# Minibinder variants against a carboxymuconolactone decarboxylase-like protein

The target is a carboxymuconolactone decarboxylase-like domain-containing protein from Pseudomonadota.

Target sequence: MTTLPAIRLKPLVWHPHLPPVELAEATDRQLQAMRVTPSAKKVSPYVRTLAHDPDSYVARTELFNAIMYVRDGLPRADRELGALAASTVNGCRYCAVVHARQHANLSQSDHVVSALMLDRPDALSSRDRAIYEFGQALSVTPSRAGPDHIAALKANGLSDIEIIDLIHAIAIFGWANRLMHPLGHSEPAISTREKP

Starting binder: NIDIVDPEFLEEQKAYLEELLEMAEDAGNEENAETAQKLINKIEMYLDQDADGHGVYPDEVEETLKEIYEIAKKVLGQ

Predicted starting complex, target first:
Amino acid sequence: MTTLPAIRLKPLVWHPHLPPVELAEATDRQLQAMRVTPSAKKVSPYVRTLAHDPDSYVARTELFNAIMYVRDGLPRADRELGALAASTVNGCRYCAVVHARQHANLSQSDHVVSALMLDRPDALSSRDRAIYEFGQALSVTPSRAGPDHIAALKANGLSDIEIIDLIHAIAIFGWANRLMHPLGHSEPAISTREKP
Amino acid sequence: NIDIVDPEFLEEQKAYLEELLEMAEDAGNEENAETAQKLINKIEMYLDQDADGHGVYPDEVEETLKEIYEIAKKVLGQ
């Protein structure tokens, strides 16, 4: 077992280049799309920016939930690892940090994120490496994913359904990364745990 | 009538865990501090999912709440 220094990524804040929808001025359709409820008083600038087109946002949310947040099939941590690979290849730093943090929380381990941040893909398990390398290969243009990648996933116990789940997770972030990249930029956030 | 996936409720749970983390750290109890920090990270995951307009699974939150109850007992009893 490889022991690496634990690296915990801090969240980034995404800043839009277009004025985001303000809740006080939002249409009923925009409020519905953003899922504004009496108990949900804050909506991120990212969601409020995408809510300028509420129909596409509703469709995006439904598709993302079906791909990234279903209980059955590929475990969510593996889907997040695929999304992290896509985001890294596509150069979306905000997305890469989000998916790295989600993976660490879902797996309850800093190992994968630490290995990737330290440029030690050799420290990944065979399964995690197969997933990550497939995500990178599929995300380049034209795709370099091929039969050897599929064979490696199967050798690591992924079923055909789980491989399809992984393909969708990687592919949707090809779209998502390109959507976010021109609409804003990221900066480090201030930790809410910091003391005065 | 409290919805356990409500972001305001989740923020309150995070604040409570941060107090437990501080108490565990002040007592030098690394095991309890690590457990409290891992639960803080889980709550932040739920809050990020909700802020991005994605679903939060109530039964996963319920399991996390049970873990919060258990760590609270350990920290308050140390």

Every structure and outcome here is computed, and none has been measured in an experiment.

## Step 1: H54T

Q: Is the H54T variant predicted to be a stronger binder?

A: No, it is predicted to be weaker, so the start remains the current lead. Binder loop residue H54 hydrogen-bonds to target R60 and N65 and rests against target F64 and Y69. Threonine probably lacks the reach for this, though the variant cannot be placed reliably.

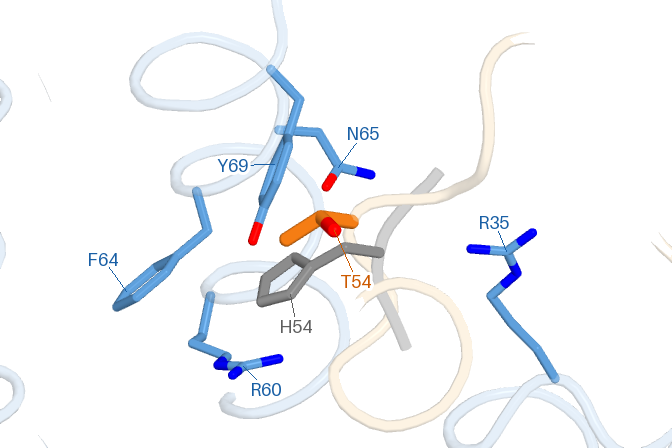
H54T overlaid on the earlier pose, with the old side chain gray, the new one orange, and target residues including R60, F64, N65 and Y69 blue. Here and below, any dashes link polar atoms that lie close in one sampled model; the text counts only contacts that most of the models share.

## Step 2: E25Q/A51L/H54D

Q: Would E25Q/A51L/H54D be expected to mature affinity?

A: No, it erodes predicted affinity. Glutamine removes the charge that pairs with target R193, leucine adds bulk near target S44 and V47, and aspartate removes the histidine ring. No dependable pose emerges, and the blame cannot be divided.

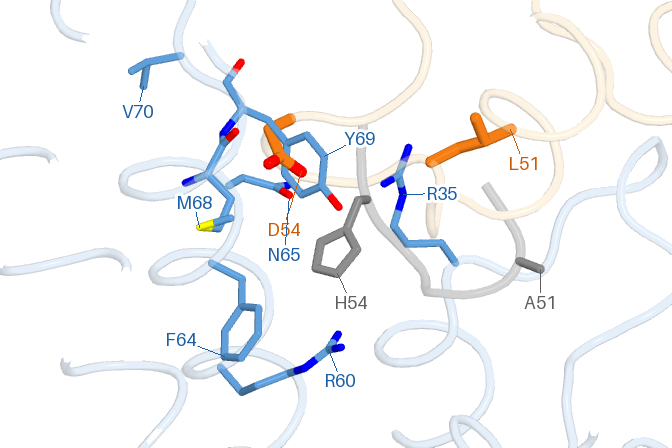
H54D and A51L overlaid on the earlier pose, with target residues including R60, F64 and Y69.

## Step 3: E60A

Q: How does predicted affinity change with E60A?

A: It falls. E60, in the binder's third helix, forms a salt bridge with target R76. Alanine cannot, which may explain the drop, although the variant's placement is uncertain.

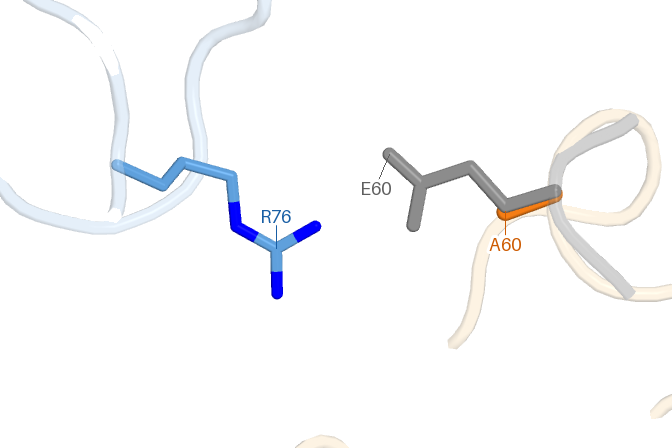
E60A overlaid on the earlier pose, with target R76.

## Step 4: D52M

Q: Is predicted binding preserved in the D52M variant?

A: It is preserved and greatly improved, making this the current lead. D52, at the end of the binder's second helix, hydrogen-bonds through its backbone to target Y57 and R60. Methionine keeps the R60 bond and nestles against target Y94, V98 and M180, a largely nonpolar patch that probably suits it better than a carboxylate. Binder D48 also gains a salt bridge with target R101.

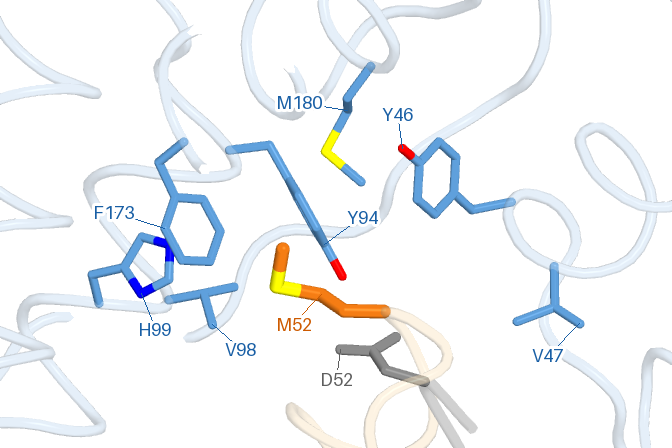
D52M with target residues including Y94, V98 and M180.

## Step 5: D50L

Q: Is the D50L variant expected to bind more strongly?

A: Yes, predicted binding is stronger, and D50L joins D52M in the current lead. Both side chains only graze target S44 and V47, so local contacts do not explain the gain. Elsewhere, binder I2 settles against target N65 and Y69, and binder Y57 against target R71.

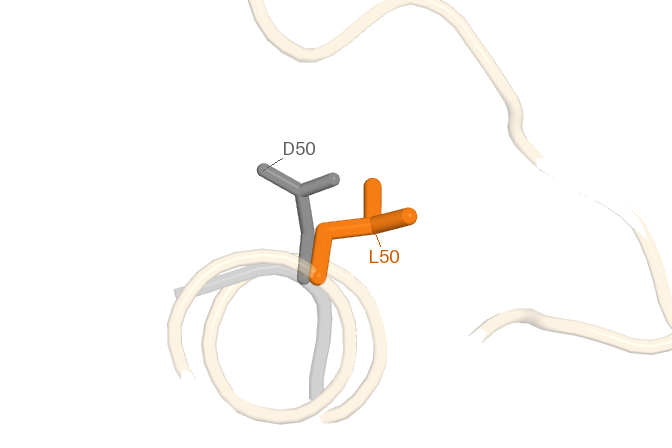
D50L, with no target residue close enough to draw.

## Step 6: E25R

Q: Would E25R count as an affinity-maturing replacement in the model?

A: No, predicted affinity stays about flat, and E25 is retained. The binder's first helix loses both the E25 salt bridge and the L21 contact with target R193, suggesting that this patch contributes little.

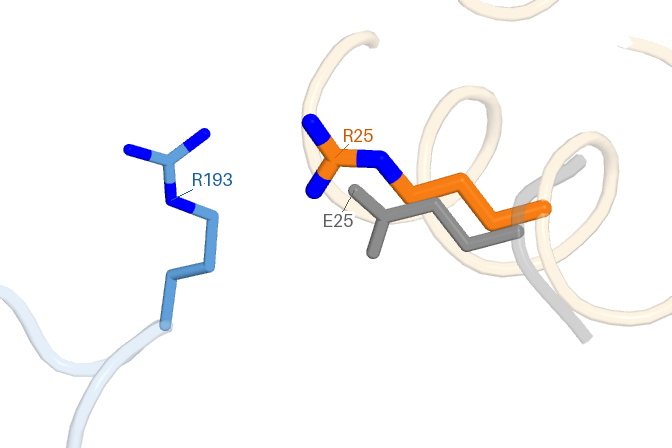
E25R with target R193.

## Step 7: I2K/A36V/H54F

Q: What happens to predicted affinity with I2K/A36V/H54F?

A: It falls. Phenylalanine still meets target F64 and Y69 and adds F173, but cannot make histidine's hydrogen bonds to target R60 and Y69. Binder position 2 loses its hold on target N65 and Y69, while position 36 has no lasting contact either way. Either loss could matter.

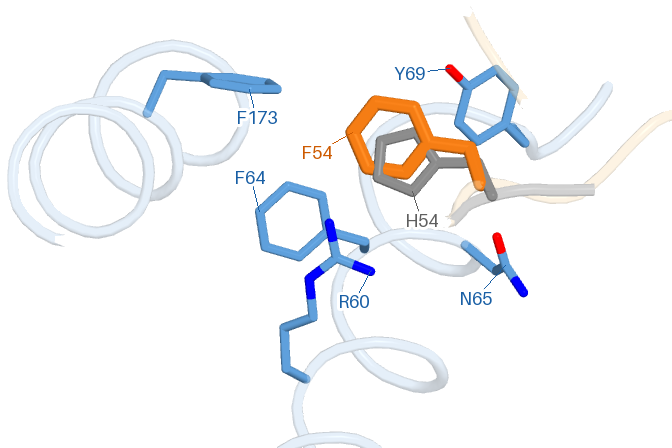
H54F with target R60, F64, N65, Y69 and F173.

## Step 8: M45L

Q: Does M45L preserve modelled binding?

A: No, it is reduced. Leucine lies against target Q102, N105 and L106 as methionine does, but the backbone hydrogen bond to Q102 disappears, along with contacts from binder I2 and I4. The flexible, unbranched methionine may seat the second helix better.

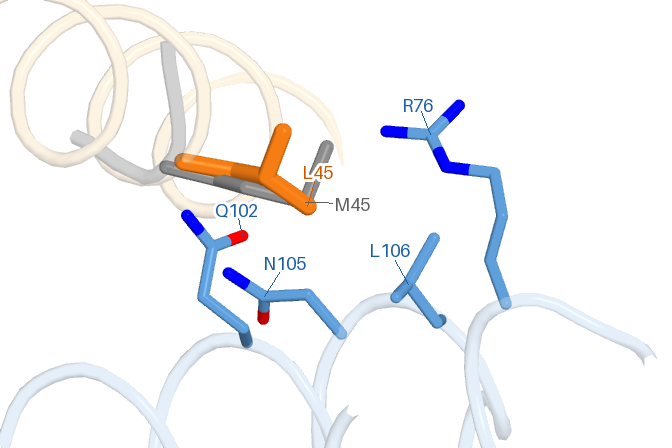
M45L with target R76, Q102, N105 and L106.

## Step 9: E60D

Q: Is E60D predicted to make a stronger binder?

A: No, it is predicted to bind about as well, and is not kept. In the current lead, E60 only brushes target R71 and R76, whereas aspartate forms a salt bridge with R71. Together with step 3, this suggests that charge matters more than length here.

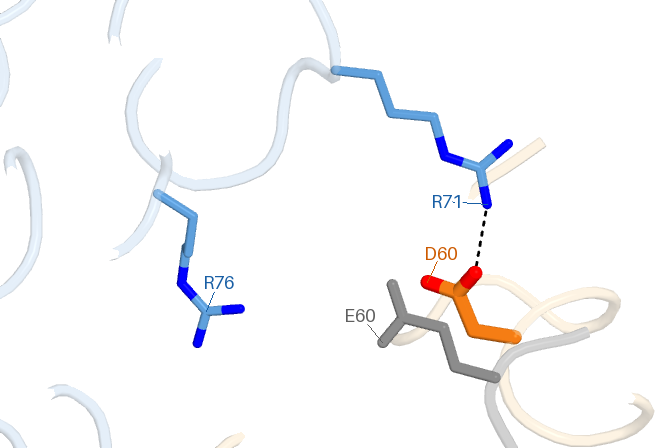
E60D with target R71 and R76.

## Step 10: I4Y/Q49I/M52E

Q: Would I4Y/Q49I/M52E be expected to mature affinity?

A: No, it sharply erodes predicted affinity. Tyrosine loosens the contact with target R35, and isoleucine stays against target Y69 and Q102 but forfeits the hydrogen bond to R76. Glutamate keeps the backbone bond to target R60, yet returns a charge to the vicinity of the nonpolar patch. Each could contribute.

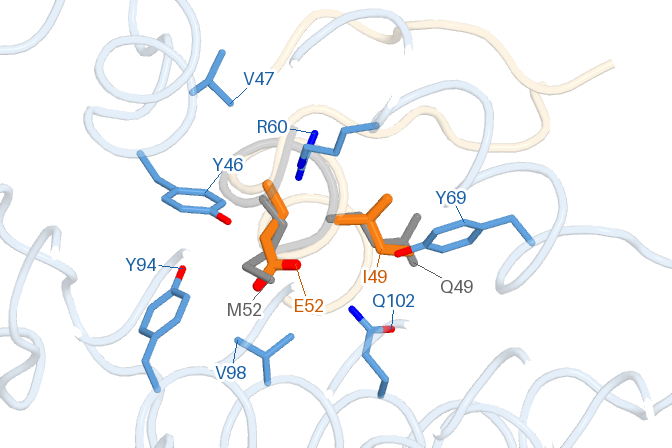
M52E and Q49I with target residues including R60, Y69, V98 and Q102.

## Step 11: E25D/D48N/H54N

Q: How does predicted affinity respond to E25D/D48N/H54N?

A: It drops. The first two replacements lose salt bridges with target R193 and R101, respectively. Binder N54 still touches target Y69 but lacks histidine's hydrogen bonds and its contact with target F64. Given step 6, positions 48 and 54 are the likelier causes.

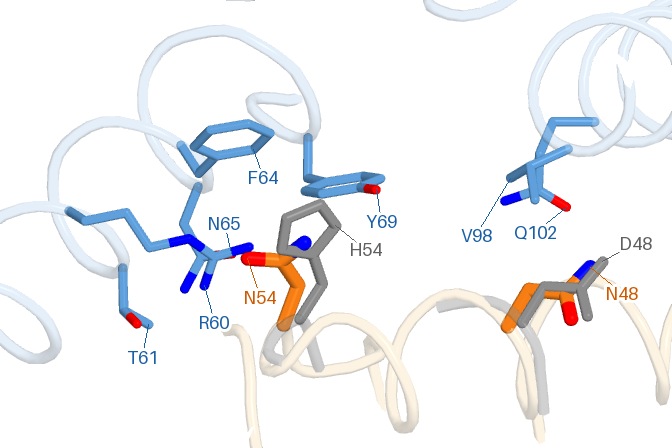
H54N and D48N with target residues including F64, Y69 and Q102.

## Step 12: L21F/E44F/D59L

Q: Is computed binding preserved in L21F/E44F/D59L?

A: No, it is reduced. Nonpolar side chains cannot replace the salt bridges from binder E44 to target R101 and from binder D59 to target R71. Contact with target R193 also goes. The lost charge pairs are a plausible cause, though none is tested alone.

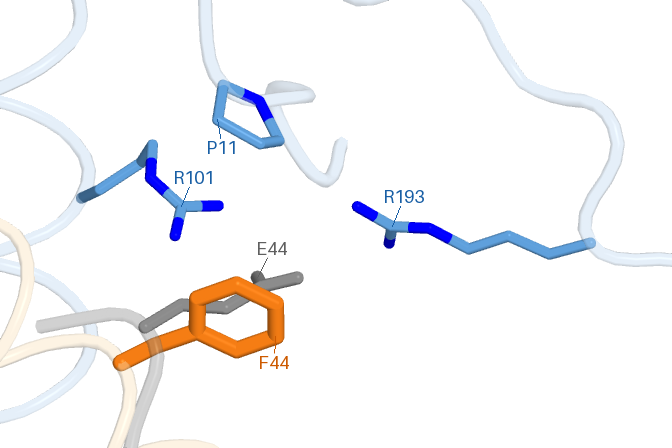
E44F with target P11, R101 and R193.

## Step 13: N41T

Q: Is the N41T variant a stronger binder in the model?

A: No, it is predicted to be weaker. A backbone hydrogen bond with target N105 gives way to simple packing. Threonine, shorter and branched near the backbone, may not support the same geometry.

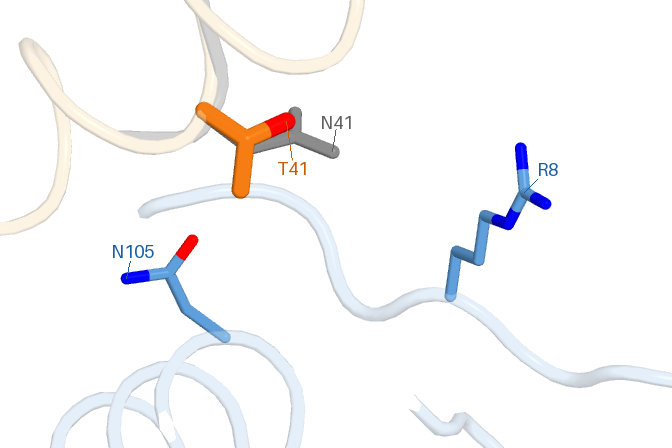
N41T with target R8 and N105.

## Step 14: I2K/Q49S/H54F

Q: Would I2K/Q49S/H54F be predicted to mature affinity?

A: No, modelled affinity erodes. Positions 2 and 54 lose the same contacts as in step 7. Serine hydrogen-bonds to target Q102 but seems too short to reach target R76 and Y69 as glutamine does. Its own effect cannot be separated out.

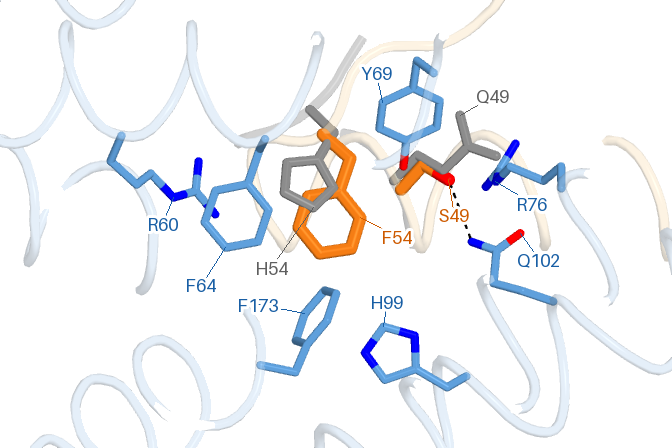
H54F and Q49S with target residues including F64, Y69, R76 and Q102.

## Step 15: E25L/D48P/H54Y

Q: What change in predicted affinity results from E25L/D48P/H54Y?

A: It falls steeply. The salt bridges with target R193 and R101 vanish, and proline, lacking a backbone NH, may distort the second helix. Tyrosine lies against target R60, F64, Y69 and F173 without reproducing histidine's hydrogen bonds. The damage may well be shared.

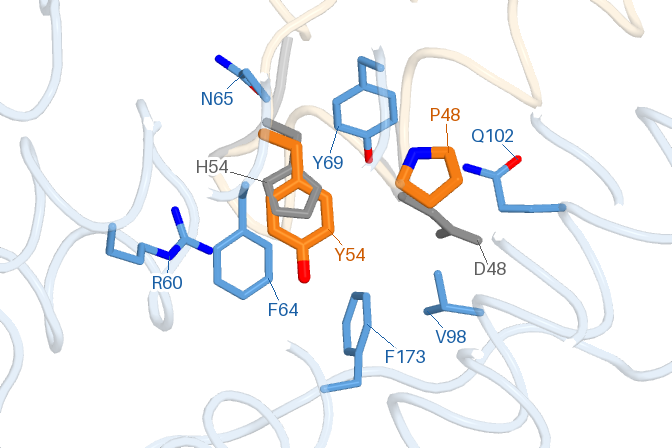
H54Y and D48P with target residues including R60, F64, Y69 and V98.

## Step 16: Y57N

Q: Is predicted binding preserved with Y57N?

A: No, it is reduced. Binder Y57 rests against target Y69 and R71 and hydrogen-bonds to the Y69 backbone. Asparagine makes no lasting contact, suggesting that the long aromatic side chain is needed to reach this target loop.

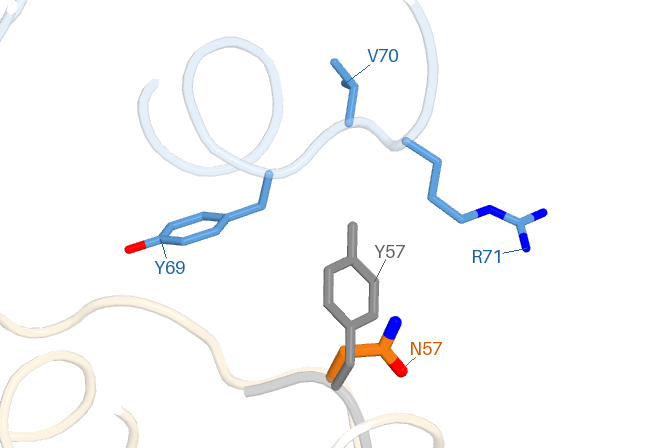
Y57N with target Y69, V70 and R71.

## Step 17: K14E/E30K/G55M

Q: Is K14E/E30K/G55M predicted to be a stronger binder?

A: Yes, stronger in the model, and it becomes the current lead. Glycine only skims target N65, whereas methionine makes a backbone hydrogen bond to it and fits against target N65 and Y69, which binder I2 no longer touches. Positions 14 and 30 make no consistent target contact, so G55M is the likeliest contributor, though it is not isolated.

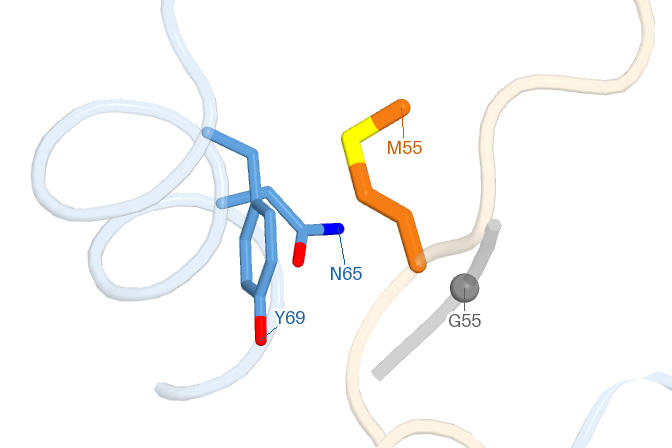
G55M with target N65 and Y69.

## K14E/E30K/D50L/D52M/G55M

This combination is the best overall and is predicted to bind far better than the start.

Final sequence: NIDIVDPEFLEEQEAYLEELLEMAEDAGNKENAETAQKLINKIEMYLDQLAMGHMVYPDEVEETLKEIYEIAKKVLGQ

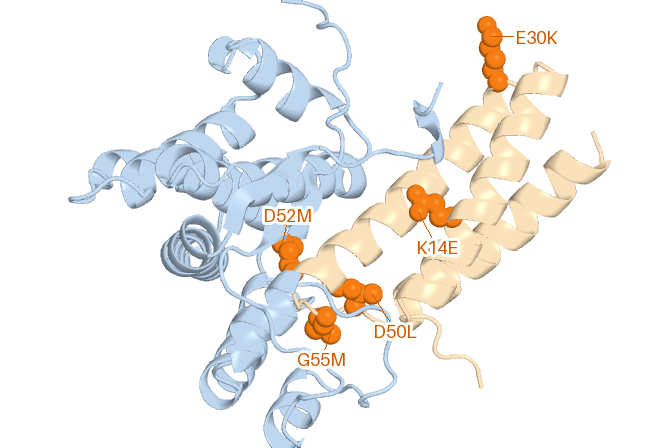
The final complex, with the target pale blue, the binder pale orange and side chains that differ from the start as orange spheres.

## What this target wants from a binder

The predictions favor an interface carried by the binder's second helix and the following loop. They prefer methionine at 52, near target V98, and at 45, against target Q102 and L106. Leucine beats aspartate at 50 for unclear reasons, and methionine probably helps at 55. Around target Y69, they favor binder H54, which combines a ring with hydrogen bonding, and binder Y57.

Polar support comes from binder N41, an acid at 60 near target R71 and R76, and, on evidence from combined replacements only, binder Q49, E44, D48 and D59. The binder's E25 salt bridge appears dispensable. The predictions argue against an acid at 52, proline in the second helix, replacing H54, shortening binder Y57, or removing the acids that face target R71, R76 and R101.